The target is a DUF982 domain-containing protein from Pseudomonadota, or possibly one domain of it, and its binder is a helical minibinder of 79 residues.

Target sequence: MNDRMFDSPVFIKNGNNFIQEIACLEDALEFLYEWPKPRRTPIYHTAVRACQHAFQSDYPLAFAKSAFEGFARSAKVLEELAVPPAWMTSRNSGHGGKVA

Starting binder: SKKLEALFRNLFLLYLETIEELPKEKQEEARQIFKEALKEFRKNGLTKESLMRFVEKVEKVYGGREAKFFEYIKKSIEN

Backbone model:
Amino acid sequence: MNDRMFDSPVFIKNGNNFIQEIACLEDALEFLYEWPKPRRTPIYHTAVRACQHAFQSDYPLAFAKSAFEGFARSAKVLEELAVPPAWMTSRNSGHGGKVA
Amino acid sequence: SKKLEALFRNLFLLYLETIEELPKEKQEEARQIFKEALKEFRKNGLTKESLMRFVEKVEKVYGGREAKFFEYIKKSIEN
């Protein structure tokens, strides 16, 4: 089970200035399966195939992570910060009232 | 073992494919059960006993849905 963890998490903007952490293939697959059907592009389907392949076989985990990031970037939900500030994950109104 | 991990992965994919068909209350219950199981199995690994307990827990949430799959997976764990 341990081999399904990404080398570093992927962070997803989840509206309301909150960040969702995608740390493993299971997180990524769950996110992909919940993605709205009308917004499932060719890049989305590539990410699904890569993540499923890595989940069920020896397909490189790094390739699946990269494909998922590519999808998240194309969908404009990828947070490029390596580690989100704590205020983005706990309280949003007291500090990040503008864009954040 | 690789066999037990493959069985868990098959159940996880079934869950992703079928969760929307469950009543909403059961959907949240299933999500929590899988979240906690992932934590446990990453920390402690899989045994026949721990996977069987997990499968039975999920089966209860599914309330008779996917009965043939649950029969198959429980049989496979015991073999």

The target's site offers hydrophobic surface at Leu29, Tyr33 and Phe55, acidic groups at Glu26, Glu30 and Glu34, and loop residues including Met1 and Lys37. The binder meets it mainly with helix 1, supported by helix 2. Every verdict on binding comes from a prediction, so structures and outcomes alike are computed, not measured. Each round edits the parent, the best binder so far.

## Round 1

Problem: With phenylalanine 8 to tyrosine and tyrosine 62 to isoleucine, is predicted binding better or worse than the parent's?

Solution: Better, and both edits are kept. Either ring at position 8 rests against target Met1, while position 62 has no lasting target contact. Binder Tyr15 newly leans on target Glu30, but neither edit can be credited alone.

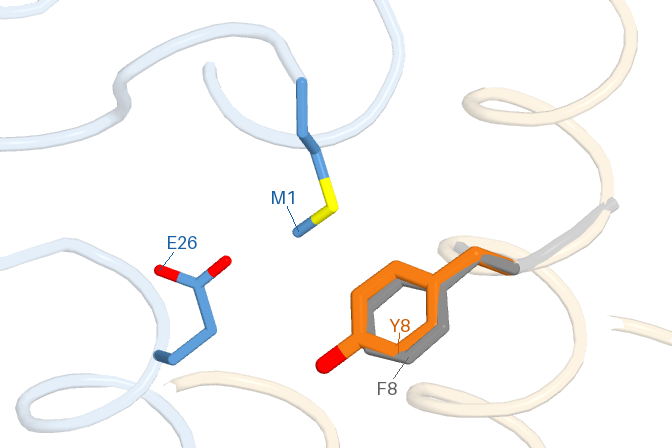
Phenylalanine 8 to tyrosine, with the old side chain gray, the new one orange, and target Met1 and Glu26 blue. In every panel, a dashed line is a polar contact in that particular model; the text follows the consensus of the predictions, so the two can differ.

## Round 2

Problem: Briefly, how do tyrosine 8 to asparagine, tyrosine 15 to phenylalanine and leucine 16 to phenylalanine affect predicted binding?

Solution: They impair it severely, and no reliable pose emerges. In the parent, Tyr8 touches target Met1, Tyr15 hydrogen-bonds to target Glu30, and Leu16 nestles among target Leu29, Glu30 and Tyr33. The lost ring, lost hydroxyl or added bulk could each be responsible.

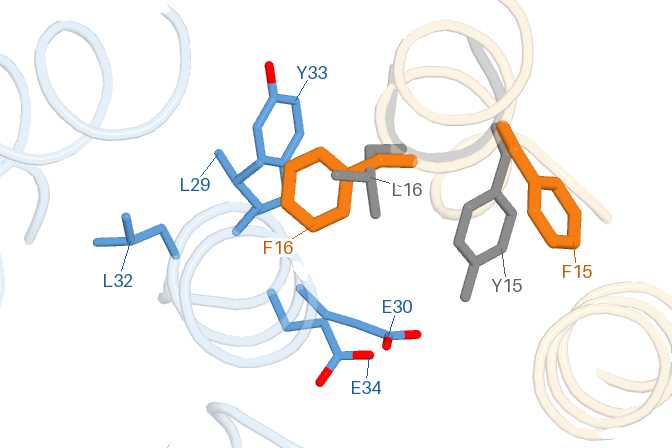
Leucine 16 to phenylalanine and tyrosine 15 to phenylalanine, overlaid on the parent's pose near target Leu29, Glu30 and Tyr33.

## Round 3

Problem: Is the effect of isoleucine 19 to arginine, glutamate 21 to asparagine and glutamate 56 to lysine on predicted affinity positive, negative or null?

Solution: Positive, and all three carry forward. Binder Ile19 has no consistent partner, whereas arginine forms salt bridges with target Glu30 and Glu34. That charge pairing is the likeliest explanation, since positions 21 and 56 stay off the interface, though it is not tested alone. Binder Tyr15 stops leaning on target Glu30.

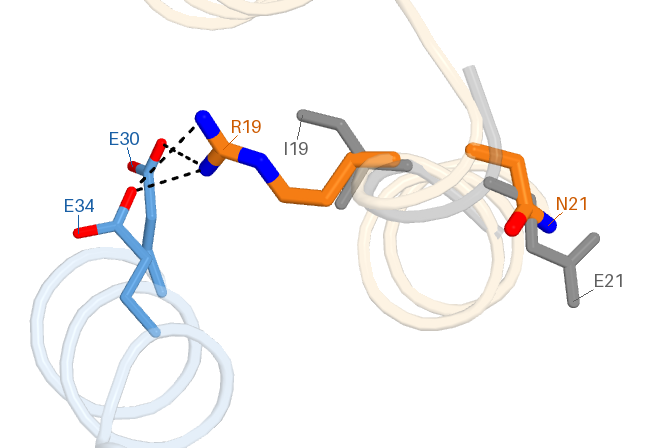
Isoleucine 19 to arginine and glutamate 21 to asparagine, with target Glu30 and Glu34.

## Round 4

Problem: What do phenylalanine 12 to tryptophan, arginine 19 to glutamate and phenylalanine 41 to tyrosine do to the complex's predicted strength?

Solution: They weaken it greatly, leaving the pose uncertain. Glutamate may be repelled by target Glu30 and Glu34, the arginine's partners. Tryptophan may also be too large where binder Phe12 meets target Glu26, Leu29 and Phe55, and the edit at 41 adds a hydroxyl to a ring touching target Met1.

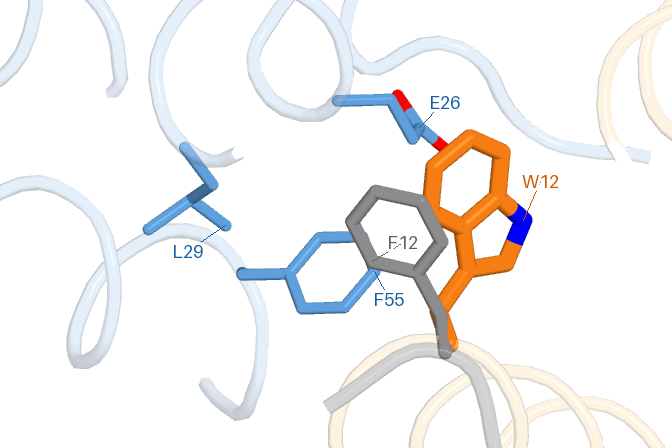
Phenylalanine 12 to tryptophan, overlaid on the parent's pose near target Glu26, Leu29 and Phe55.

## Round 5

Problem: Would lysine 2 to serine, tyrosine 72 to phenylalanine and asparagine 79 to glutamine give better or worse predicted binding?

Solution: Neither; it is about the same, so the parent stays. These positions, in helix 1, helix 4 and the tail, make no sustained target contact before or after.

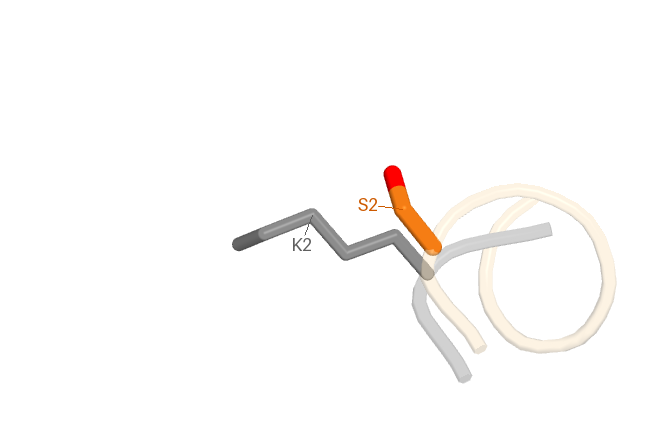
Lysine 2 to serine, with no target residue near enough to draw.

## Round 6

Problem: In short, what happens to modelled binding with leucine 14 to histidine, leucine 46 to isoleucine and valine 58 to alanine?

Solution: It improves, giving a new parent. Loop position 46 touches target Met1 either way, and positions 14 and 58 remain off the interface. Binder Arg42 gains contact with target Cys24, while binder Tyr15 loses its hydrogen bond to target Glu30. These shifts do not clearly explain the gain.

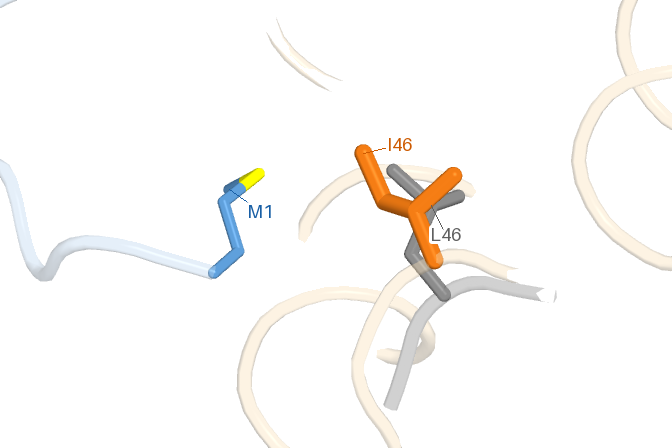
Leucine 46 to isoleucine, beside target Met1.

## Round 7

Problem: Do leucine 13 to methionine and leucine 16 to tyrosine have a positive, negative or null effect on computed affinity?

Solution: Strongly negative. Methionine keeps target Phe55 and Gln56 and adds Gln52. Tyrosine hydrogen-bonds to target Glu30 but gives up Leu29. Binder Glu17 also loses target Tyr33, and binder Arg19 its bridge to target Glu30. The new contacts apparently cannot repay the disturbed fit.

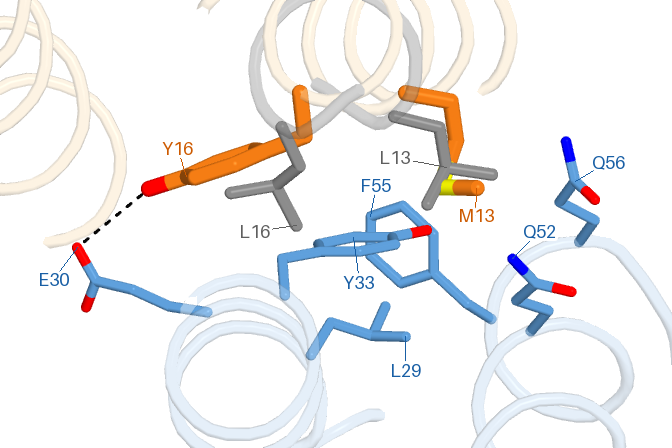
Leucine 13 to methionine and leucine 16 to tyrosine, with target Leu29, Glu30, Tyr33, Gln52 and Phe55.

## Round 8

Problem: How does the complex's predicted strength respond to arginine 19 to isoleucine, isoleucine 46 to leucine and lysine 56 to glutamate?

Solution: It falls sharply. Position 19 loses its bridges to target Glu30 and Glu34, plausibly the main cost. However, binder Leu46 also only grazes target Met1, binder Glu5 releases target Met1 and Asn2, and binder Glu20 trades target Lys37 for Arg40. Position 56 remains uninvolved in contacts.

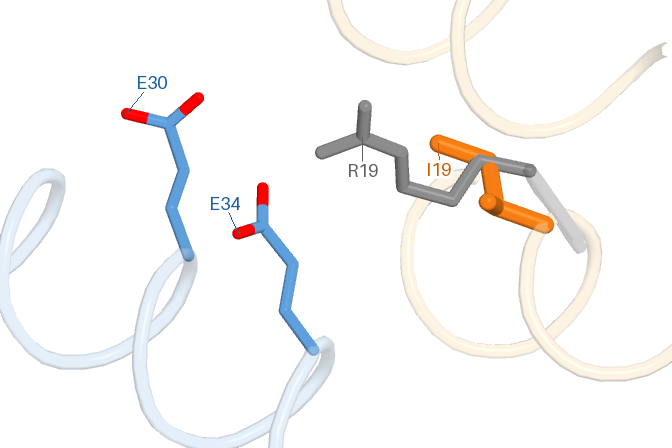
Arginine 19 to isoleucine, with target Glu30 and Glu34.

## Round 9

Problem: Is a variant with leucine 13 to valine and glutamate 17 to phenylalanine expected to bind better or worse than the parent?

Solution: Far worse. Position 13 still meets target Phe55 and Gln56, position 17 still meets target Tyr33, and binder Arg9 gains a hydrogen bond to the backbone of target Asn2. The contacts leave the loss unexplained, although valine generally suits helices less well than leucine.

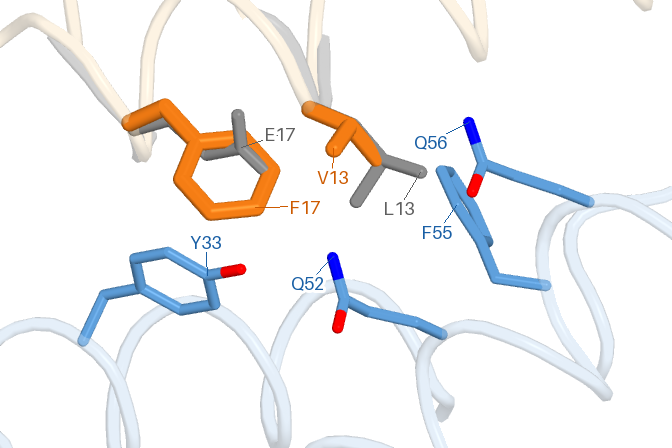
Leucine 13 to valine and glutamate 17 to phenylalanine near target Tyr33, Phe55 and Gln56, with the parent overlaid on the new pose.

## Round 10

Problem: Briefly, what do phenylalanine 12 to lysine and glutamate 20 to arginine mean for predicted binding?

Solution: They impair it badly. Lysine bridges to target Glu30 but lacks the ring's contact with target Leu29, and binder Arg19 loses its own bridge to that glutamate. At position 20, a salt bridge to target Lys37 becomes a glancing encounter between like charges. Either edit could be costly.

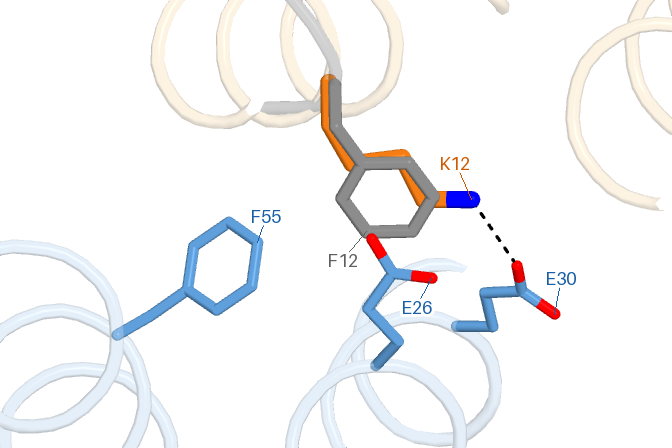
Phenylalanine 12 to lysine near target Glu26, Glu30 and Phe55, with the parent overlaid on the new pose.

## Round 11

Problem: For glutamate 5 to glutamine, phenylalanine 12 to methionine and leucine 16 to glutamate, is the predicted effect on affinity positive, negative or null?

Solution: Very negative, with no trustworthy placement. An acid replaces the leucine beside target Leu29 and Glu30, probably suiting neither the hydrophobic neighbor nor the acidic one. The other edits remove the ring against target Phe55 and alter a hydrogen-bond partner of the target's Asn2 backbone.

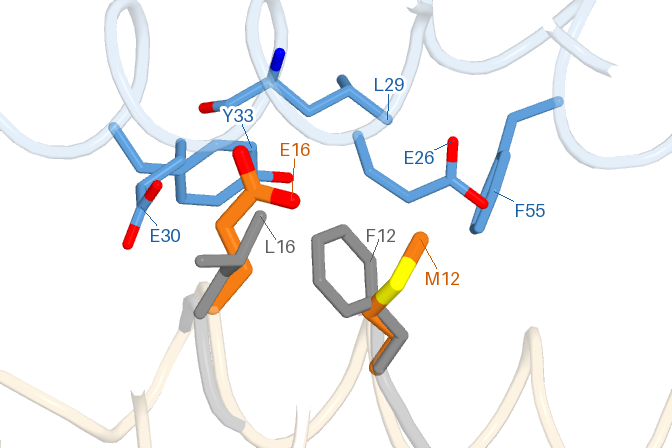
Phenylalanine 12 to methionine and leucine 16 to glutamate, overlaid on the parent's pose near target Leu29, Glu30 and Phe55.

## Round 12

Problem: What do leucine 16 to histidine, glutamate 17 to leucine and isoleucine 46 to tyrosine do to the modelled complex's strength?

Solution: They weaken it drastically, and the binder cannot be placed reliably. The parent's Leu16 and Glu17 both lie against target Tyr33, and its Ile46 against target Met1. Polar histidine may be a poor substitute beside target Leu29, but the three effects cannot be separated.

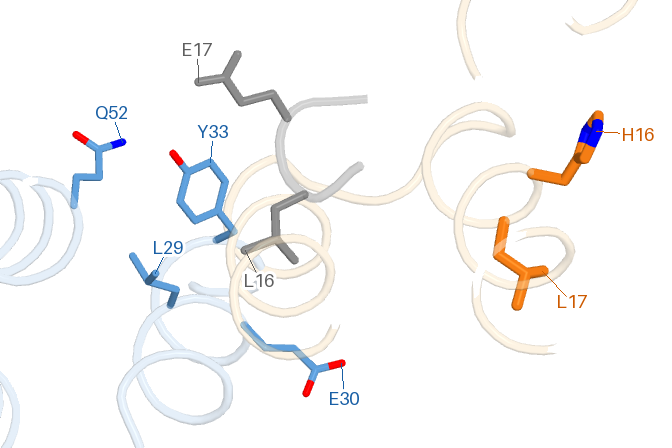
Leucine 16 to histidine and glutamate 17 to leucine, overlaid on the parent's pose near target Leu29, Glu30 and Tyr33.

## Round 13

Problem: Would phenylalanine 12 to histidine, tyrosine 15 to leucine and glutamate 20 to arginine make predicted binding better or worse?

Solution: Much worse, with the pose unresolved. Binder Tyr15 only brushes target Glu30, so suspicion falls on the other edits. Histidine offers less hydrophobic surface to target Leu29 and Phe55, and arginine reverses the charge facing target Lys37.

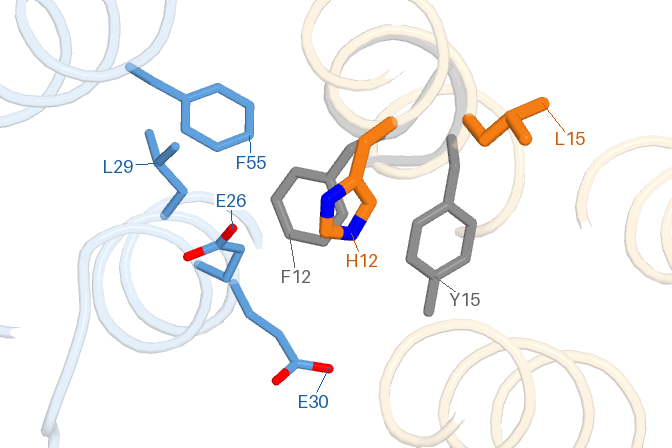
Phenylalanine 12 to histidine and tyrosine 15 to leucine, overlaid on the parent's pose near target Glu26, Leu29, Glu30 and Phe55.

## Round 14

Problem: In brief, how does computed binding fare with glutamate 5 to valine and glutamate 20 to lysine?

Solution: It suffers heavily. Valine still touches target Met1, but its side chain cannot hydrogen-bond to the backbone of target Asn2. Lysine forfeits the bridge to target Lys37 and scarcely reaches Glu34. Both polar losses may contribute.

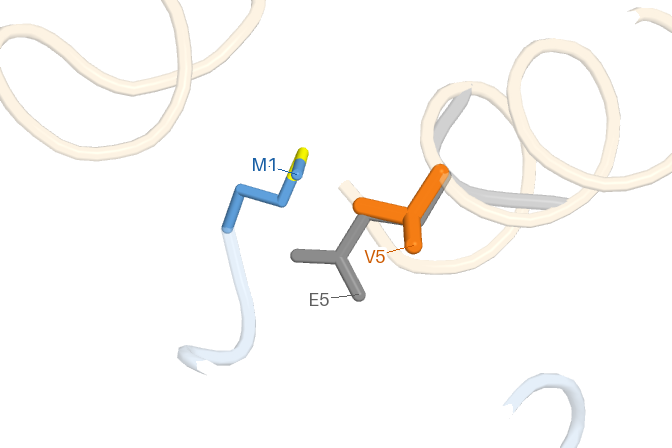
Glutamate 5 to valine beside target Met1, with the parent overlaid on the new pose.

## Round 15

Problem: Are leucine 13 to phenylalanine, leucine 16 to alanine and arginine 31 to threonine together positive, negative or null for predicted affinity?

Solution: Strongly negative, and no dependable pose results. Alanine probably leaves a gap against target Leu29 and Tyr33, while phenylalanine may crowd target Phe55 and Gln56. On helix 2, neutral threonine cannot replace arginine's salt bridges to target Glu30 and Glu34.

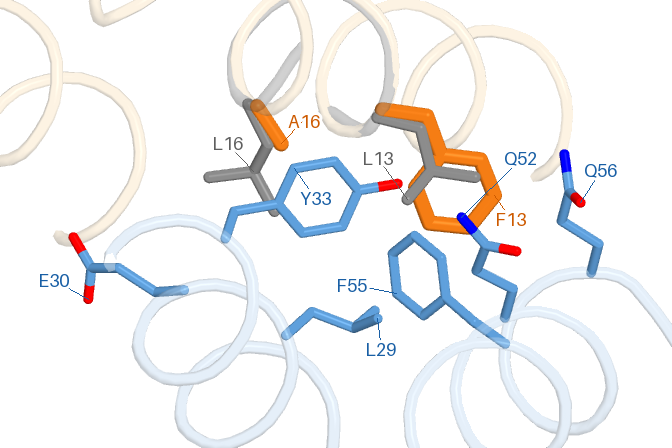
Leucine 13 to phenylalanine and leucine 16 to alanine, overlaid on the parent's pose near target Leu29, Tyr33, Phe55 and Gln56.

## Round 16

Problem: What becomes of the complex's predicted strength with glutamate 5 to tyrosine, glutamate 20 to alanine and leucine 38 to lysine?

Solution: It weakens. Lysine preserves contact with target Glu26 and adds a bridge to Asp27. Against that, alanine drops the bridge to target Lys37, and tyrosine keeps target Met1 but loses the hydrogen bond to Asn2. Binder Tyr8 and Phe41 also leave target Met1. The losses seem to outweigh the gain.

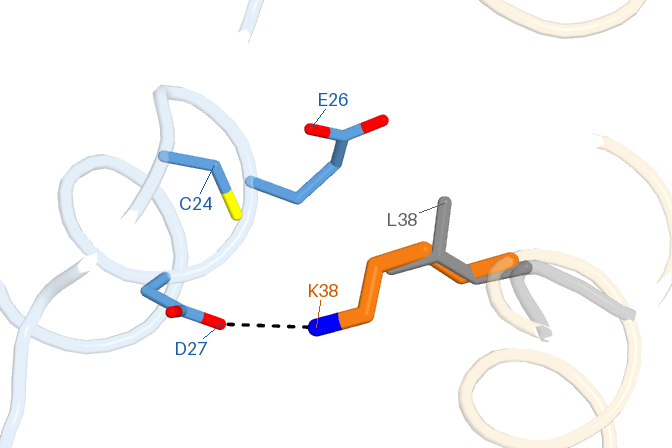
Leucine 38 to lysine near target Cys24, Glu26 and Asp27, with the parent overlaid on the new pose.

## Round 17

Problem: With glutamate 5 to methionine, arginine 9 to histidine and isoleucine 46 to aspartate, is modelled binding better or worse?

Solution: Far worse, and the binder's position is uncertain. The parent's Glu5 and Arg9 hydrogen-bond to the target backbone at Asn2 and Phe55, and its Ile46 touches target Met1. Disturbing these may cost more than is saved by removing a positive charge near target Arg4.

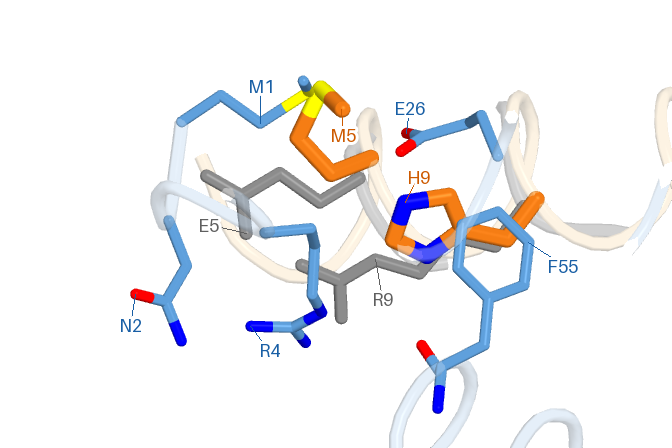
Arginine 9 to histidine and glutamate 5 to methionine, overlaid on the parent's pose near target Met1, Asn2, Arg4 and Phe55.

## Round 18

Problem: Briefly, how do tyrosine 15 to serine, threonine 18 to valine and phenylalanine 54 to leucine affect predicted binding?

Solution: They improve it, and all are kept. Serine gives up a faint contact with target Glu30, and positions 18 and 54 stay off the interface. Binder Arg19 and Arg42 even lose bridges to target Glu34 and Glu26, respectively, so the contacts do not account for the improvement.

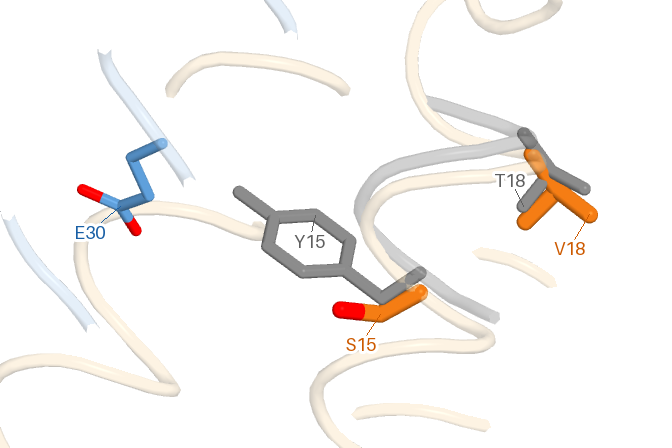
Tyrosine 15 to serine and threonine 18 to valine, with target Glu30.

## What the target wants

The best design comes from round 18 and also carries the edits of rounds 1, 3 and 6. Its modelled interface is confident, and it is predicted to bind far better than the start.

Final binder: SKKLEALYRNLFLHSLEVRENLPKEKQEEARQIFKEALKEFRKNGITKESLMRLVKKAEKVIGGREAKFFEYIKKSIEN

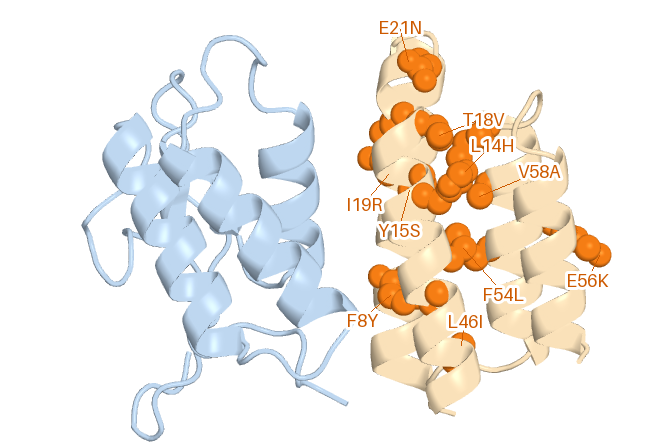
The whole final complex, with the target pale blue, the binder pale orange and side chains that differ from the start as orange spheres.

The predictions favor a hydrophobic center on binder helix 1: Phe12, Leu13 and Leu16, covering target Leu29, Tyr33 and Phe55. Every variant that changes one of these fares far worse, whether the replacement is larger, smaller or more polar, although each includes other edits.

Around that center, they favor complementary charges: binder Arg19, Arg31 and Lys35 facing the acidic patch of target Asp27, Glu30 and Glu34, and binder Glu20 facing target Lys37. At the rim, the best model keeps binder Glu5 on target Met1, Arg9 on target Phe55 and Glu17 on target Tyr33, while binder Tyr8 hydrogen-bonds to target Glu26.

They argue against reshaping the center, removing or reversing the charges at binder positions 19 and 20, or buying a new polar contact at the expense of established ones.